# A nanobody against a DUF2922 protein

The nanobody covers a helix, neighboring strands and adjoining loops on a DUF2922 domain-containing protein from Bacillales. Much of this surface is hydrophobic, with glutamates along the helix.

Target sequence: MAKTLEIQFLTENGKTASLTVDSPKEPIDTAAVKQAMEELIAADIFAGPSGKLVSVKGARVIDRNVTDYELV

Starting nanobody: EVQLVESGGRLVRTGGSLRLSCAASGRTSSVTVYGWFRQAPGKEREVVAAIAKRIDMAWHADFVKGRFTISRDNAKNTVYLQMNSLKPEDTAVYYCAAHEVLGKRSAKEYWGQGTQVTVSS

Every structure and binding effect described here is computed, not measured. Numbering is sequential along each chain and follows no antibody scheme. Each step makes one or two swaps in the binder and is compared with the baseline, the best design so far.

## The helix and its hydrophobic flank

Problem 1. Binder T32, in CDR1, rests against target E39 on the helix. What does T32->L do?

Solution. Predicted binding is unchanged. Leucine meets the same glutamate and finds no new partner, while binder A50 loses contact with target F46. Threonine stays.

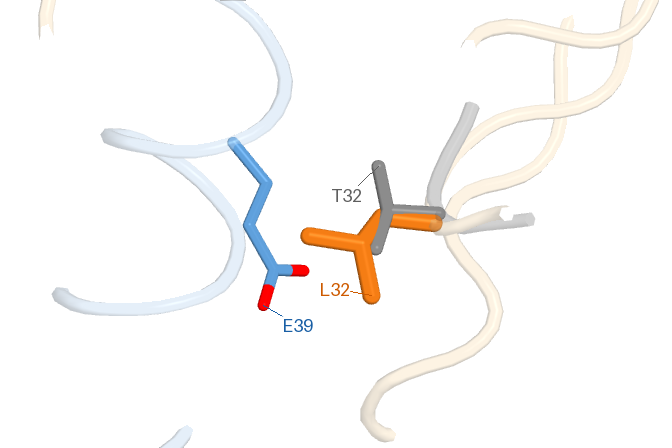
T32->L beside target E39, with the old side chain gray, the new one orange and target residues blue. These views use one predicted model apiece and draw its polar contacts as dashes; the text follows the consensus of the predictions, so the two can differ.

Problem 2. In CDR2, D56 grazes target V21, while M57 nestles among target I7, V21, V33, A36, M37 and L40. How do D56->W and M57->I fare together?

Solution. The pair comes out behind in the prediction, with no reliable model of the complex. Bulky tryptophan or branched isoleucine may fit poorly, but their effects cannot be separated.

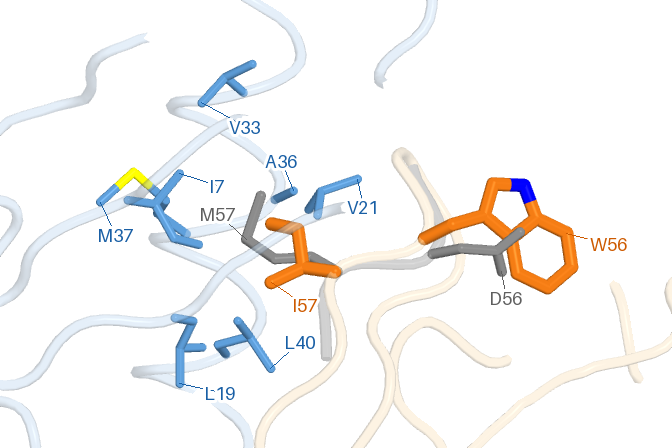
D56->W and M57->I with target I7, L19, V21, V33, A36, M37 and L40.

Problem 3. H99 in CDR3 lies against target A43 and I45. What follows from H99->F?

Solution. The swap is predicted to be harmless, and the baseline stands. Phenylalanine keeps both partners, suggesting that either ring serves, although binder A50 parts from target F46.

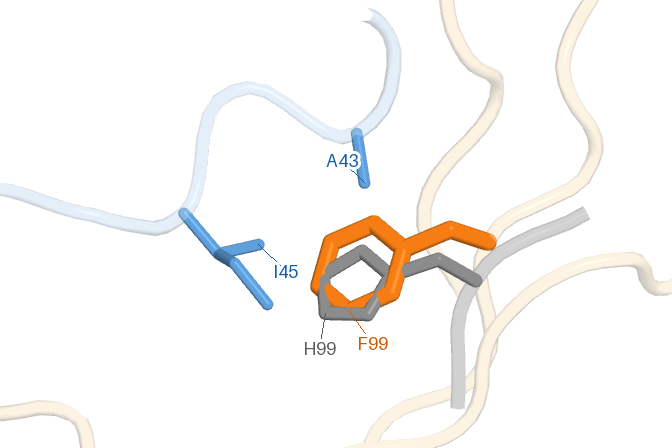
H99->F beside target A43 and I45.

Problem 4. Binder V33, in CDR1, touches target E39, L40 and A43. What is the effect of V33->Y?

Solution. Predicted binding is reduced. The binder's placement is uncertain, but tyrosine is plausibly too large for this spot against the helix.

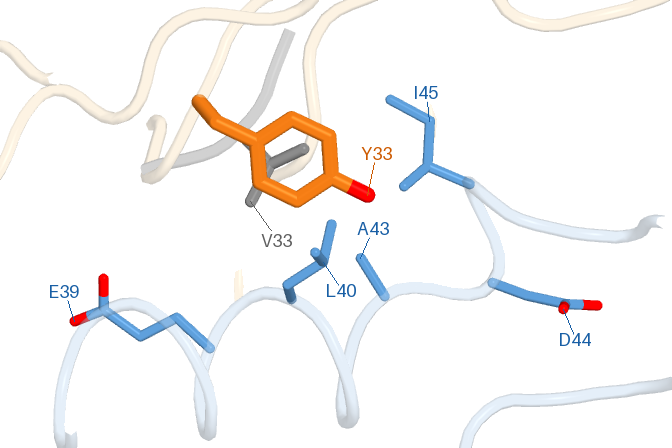
V33->Y with target E39, L40, A43, D44 and I45.

Problem 5. Binder T32 touches target E39. R54 in CDR2 forms a salt bridge with that glutamate and lies along target A32, Q35 and A36. What happens with T32->Y plus R54->Y?

Solution. The combination is computed to be unfavorable and yields no dependable structure. Losing the positive charge is a possible cause, though this step isolates neither swap.

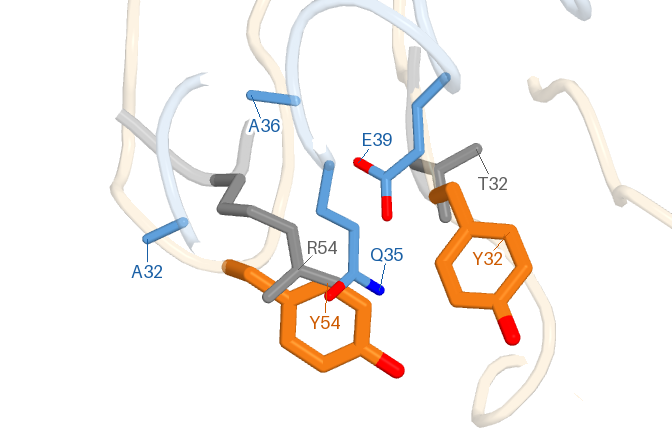
T32->Y and R54->Y with target A32, Q35, A36 and E39.

Problem 6. What does R54->F do alone, replacing the arginine that pairs with target E39?

Solution. It is predicted to be harmful. The new contacts cannot be read with confidence, but a neutral ring cannot form the salt bridge, which probably matters.

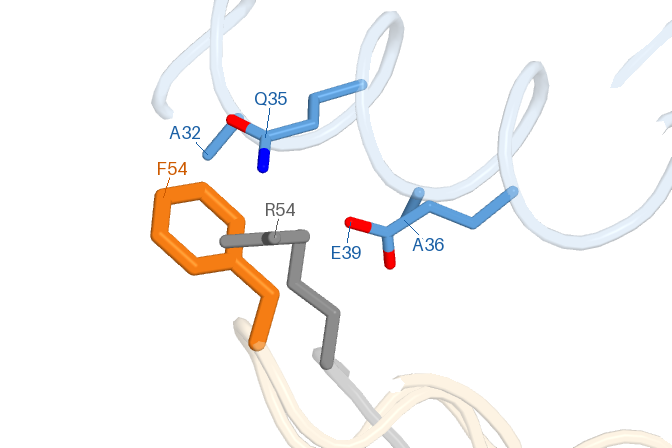
R54->F with target A32, Q35, A36 and E39.

Problem 7. Binder V33 sits against target E39, L40 and A43. How does V33->I fare?

Solution. Predicted binding is improved, and I33 enters the baseline. Isoleucine keeps only target L40; binder A50 also loses target F46, and binder M57 loses target A36 and M37. These losses do not explain the gain, though the extra carbon may fit more snugly against the leucine.

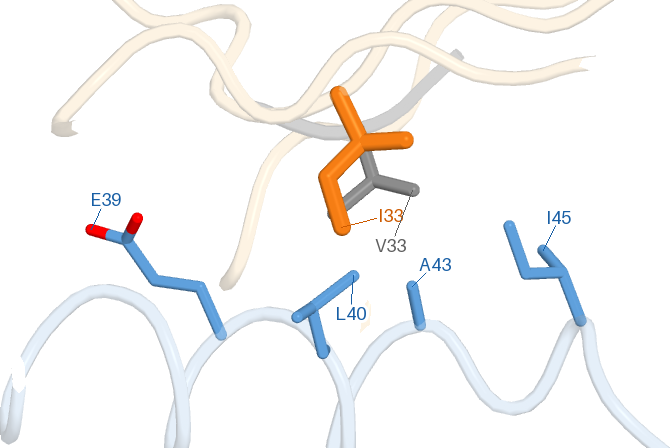
V33->I with target E39, L40, A43 and I45.

## Along the helix face

Problem 8. In this baseline, binder R54 runs along target A32, Q35, A36 and E39, with a hydrogen bond to Q35 and a salt bridge to E39. S106 in CDR3 just brushes target A42. What do R54->M and S106->F do together?

Solution. They come out behind in the prediction. Methionine retains target A32 and Q35 but neither polar interaction, and phenylalanine remains peripheral. Position 54 is the likelier cause, though it is not isolated here.

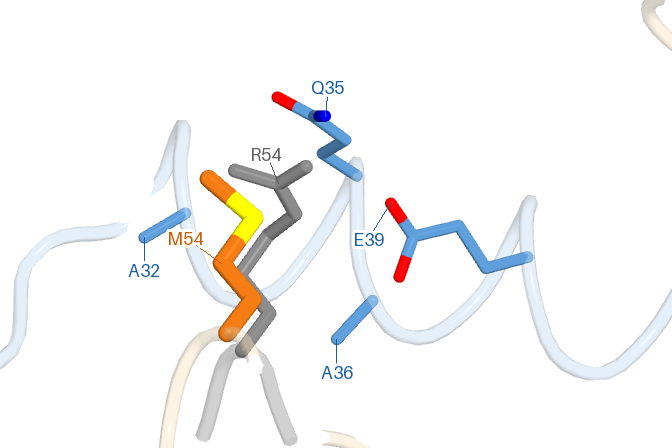
R54->M with target A32, Q35, A36 and E39.

Problem 9. R54->N puts a short amide where the binder's arginine reaches target Q35 and E39. What is the result?

Solution. The swap is computed to be unfavorable. Asparagine makes only a hydrogen bond to the backbone of target A32, apparently a poor exchange for arginine's reach and charge.

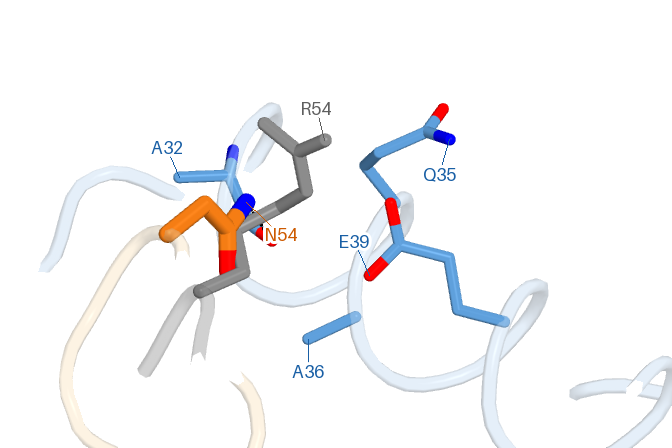
R54->N with target A32, Q35, A36 and E39.

Problem 10. I55 in CDR2 covers target A32, V33 and A36. How does I55->R compare?

Solution. The two come out about level in the prediction, so isoleucine stays. Arginine hydrogen-bonds to the backbone of target K25 and P27 and touches target K25, D29 and A32. Binder M57 trades target L40 for V33 and A36, and binder R54 packs less closely against target E39. Gains and losses seem to cancel.

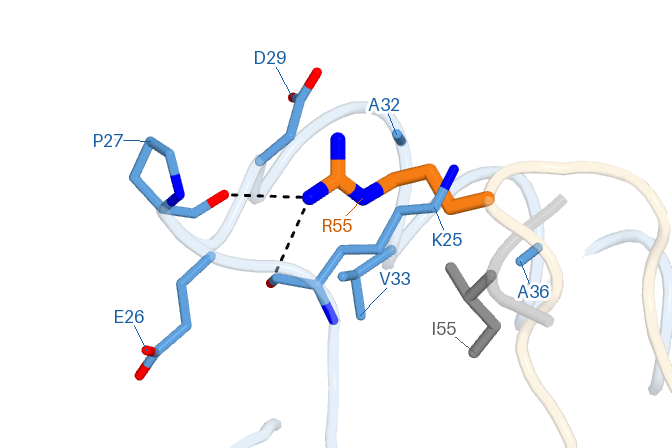
I55->R with target K25, E26, P27, D29, A32, V33 and A36.

Problem 11. Glutamine is a longer amide than asparagine. What does R54->Q do at the binder position bonded to target Q35 and E39?

Solution. Predicted binding is reduced. Glutamine touches only target A32. Every neutral replacement tried here falls behind, which suggests that the charge pairing counts.

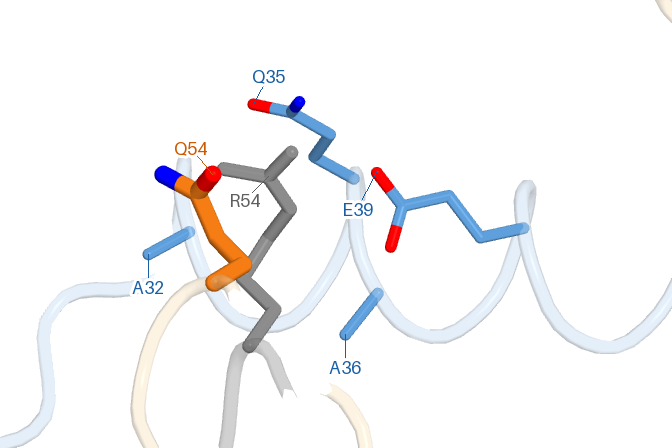
R54->Q with target A32, Q35, A36 and E39.

Problem 12. In CDR1, T32 meets target E39 and I33 meets target L40. What comes of T32->R with I33->M?

Solution. Together they are predicted to be harmful, and no trustworthy arrangement emerges. Arginine could in principle pair with the glutamate, and methionine is hydrophobic, so the cause remains open.

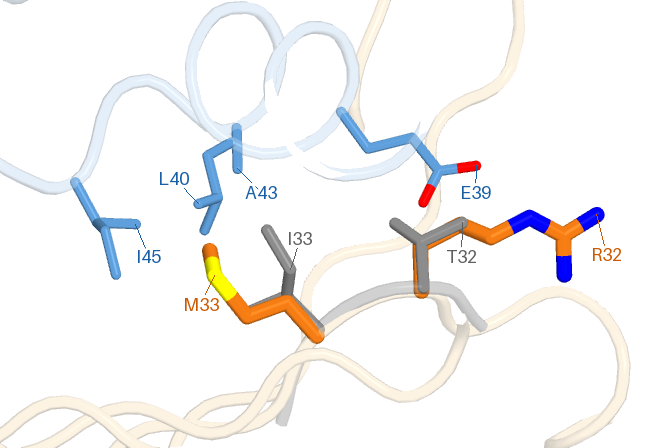
T32->R and I33->M with target E39, L40, A43 and I45.

Problem 13. Binder S106 lies at the fringe, scarcely reaching target A42. What does S106->T do?

Solution. Predicted binding is unchanged, and serine is retained. Threonine makes the same glancing contact, probably too slight for an added methyl group to matter.

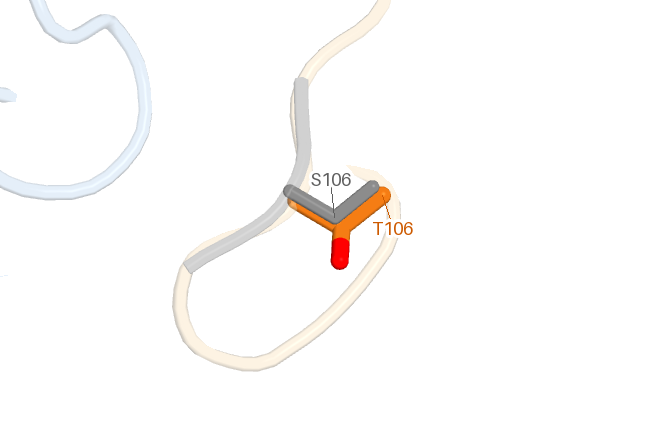
S106->T, with no target residue near enough to be drawn.

Problem 14. Binder I33 presses against target L40. How does I33->W fare?

Solution. It comes out far behind in the prediction, without a reliable bound structure. Taken with the tyrosine result, this suggests that the site has no room for a large aromatic ring.

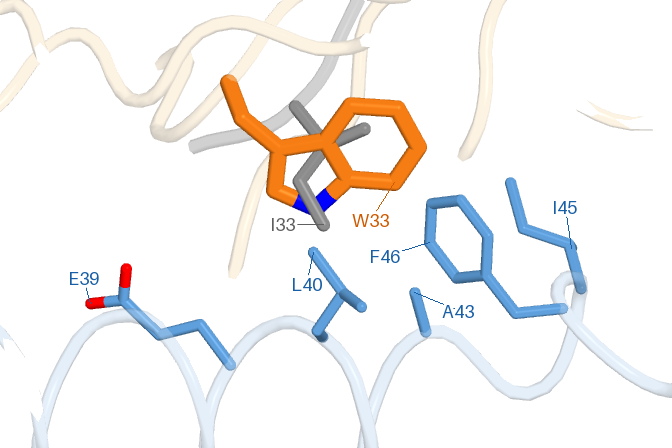
I33->W with target E39, L40, A43, I45 and F46.

Problem 15. Binder T32 leans on target E39. What is the effect of T32->A?

Solution. The swap is computed to be favorable and joins the baseline. Alanine still touches the glutamate, and binder I33 now reaches target A43. The smaller side chain may let CDR1 settle closer to the helix.

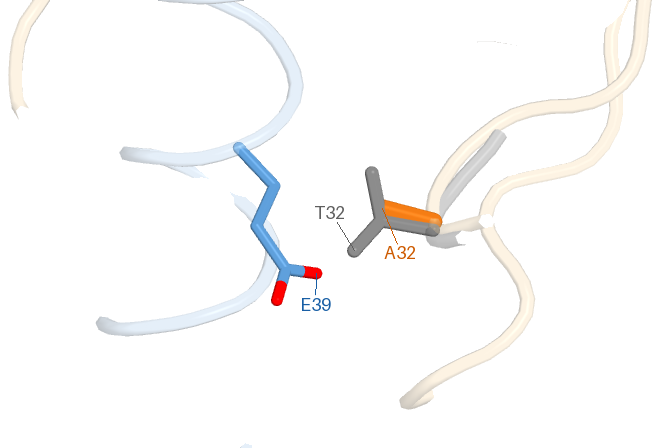
T32->A beside target E39.

## The helix edges and neighboring strand

Problem 16. R105 in CDR3 hydrogen-bonds to the backbone of target V54. What follows from R105->H?

Solution. The change is predicted to be harmless but is not carried forward. Histidine loses that bond and only skims target A42, so the bond appears to contribute little.

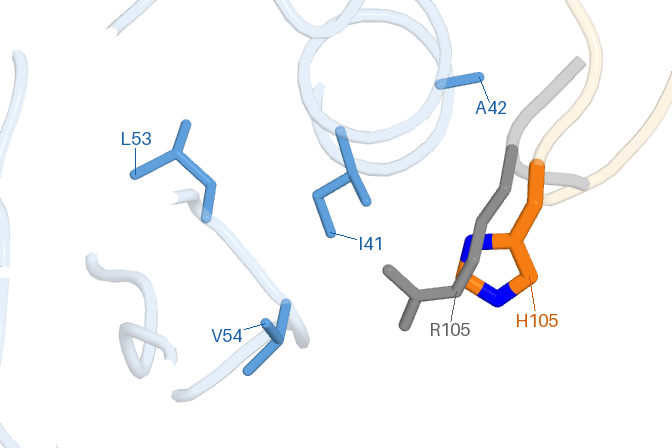
R105->H with target I41, A42, L53 and V54.

Problem 17. Binder A32 touches target E39. How does A32->N compare?

Solution. Predicted binding is about the same, and alanine stays. Asparagine keeps the contact and adds a hydrogen bond to the glutamate, but binder I33 loses target A43. One change may offset the other.

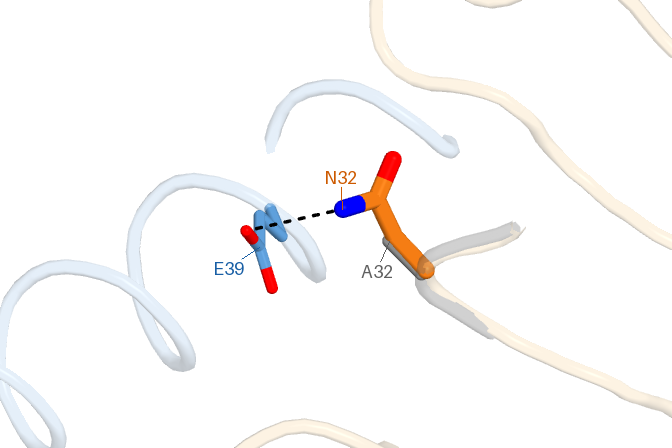
Binder A32->N beside target E39.

Problem 18. In CDR2, A52 touches target L40, while M57 lies against target L19, V21 and L40. What do A52->I and M57->G do together?

Solution. Predicted binding is greatly improved, and both swaps enter the baseline. Isoleucine contacts target V21 and L40, while glycine lightly borders target V21 through P24. Backbone-to-backbone hydrogen bonds now link binder I55 to target K25 and binder A58 to target D22. Binder D56 also meets target K25, although binder I33 loses target A43. Isoleucine may take over methionine's hydrophobic role while glycine lets the backbones approach, but neither swap can be credited alone.

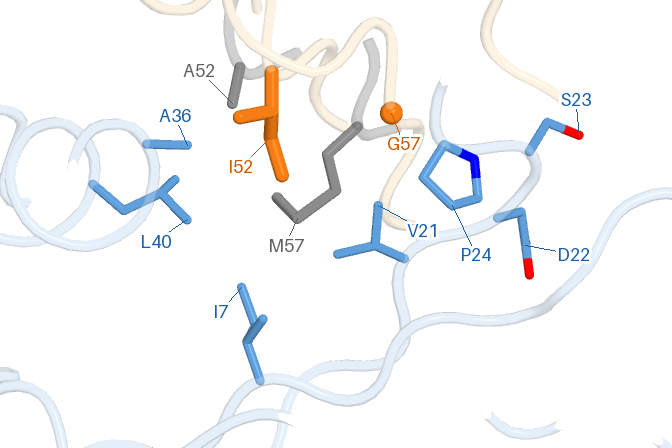
A52->I and M57->G with target I7, V21, D22, S23, P24, A36 and L40.

Problem 19. V101 in CDR3 rests on target E39 and A42. What does V101->R do?

Solution. It is computed to be neutral, so valine stays. Arginine keeps both partners and adds a salt bridge with target E38, while binder A107 gains a backbone hydrogen bond with target A42. The contacts do not explain the lack of gain; the cost of desolvating and ordering arginine may cancel their benefit.

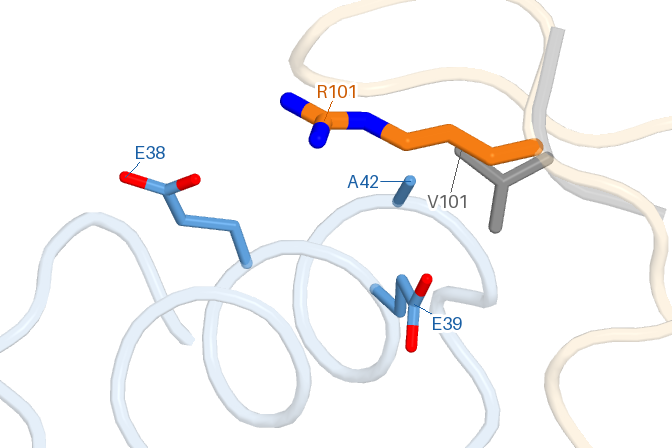
V101->R with target E38, E39 and A42.

## The whole interface

The best design overall comes from step 18. It carries T32->A, V33->I, A52->I and M57->G, and comes out far ahead of the start in the prediction, with a confidently modelled interface.

Final nanobody: EVQLVESGGRLVRTGGSLRLSCAASGRTSSVAIYGWFRQAPGKEREVVAAIIKRIDGAWHADFVKGRFTISRDNAKNTVYLQMNSLKPEDTAVYYCAAHEVLGKRSAKEYWGQGTQVTVSS

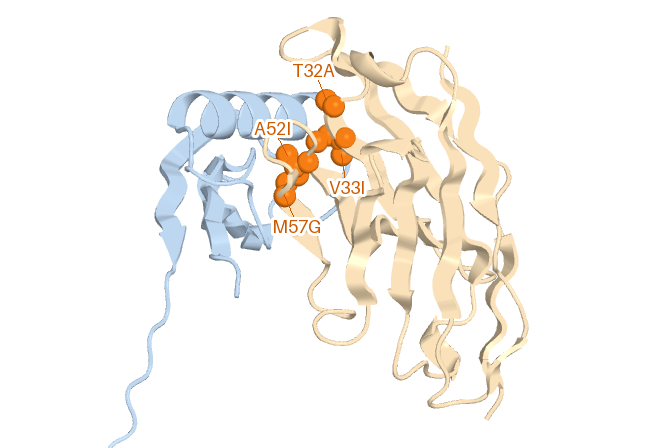
The final complex, with the target pale blue, the binder pale orange and side chains that differ from the start as orange spheres.

The predictions favor medium-sized aliphatic side chains around target L40, supplied by binder I33 and I52. The largest predicted gain pairs I52 with G57, as the CDR2 backbone bonds to target D22 and K25. On the helix, they favor arginine at binder position 54, reaching target Q35 and E39, and alanine at position 32, where asparagine does about as well.

Binder F37, V47, W59 and H99 cover the hydrophobic patch around target I45 and F46. Of these, only position 99 is varied, and it accepts another ring. Binder positions 55, 101, 105 and 106 tolerate the single swaps tried, and extra polar contacts at 55 or 101 bring no predicted gain.

The predictions argue against large aromatics at binder position 33 and neutral replacements for R54. They also disfavor the pairs D56->W with M57->I and T32->R with I33->M.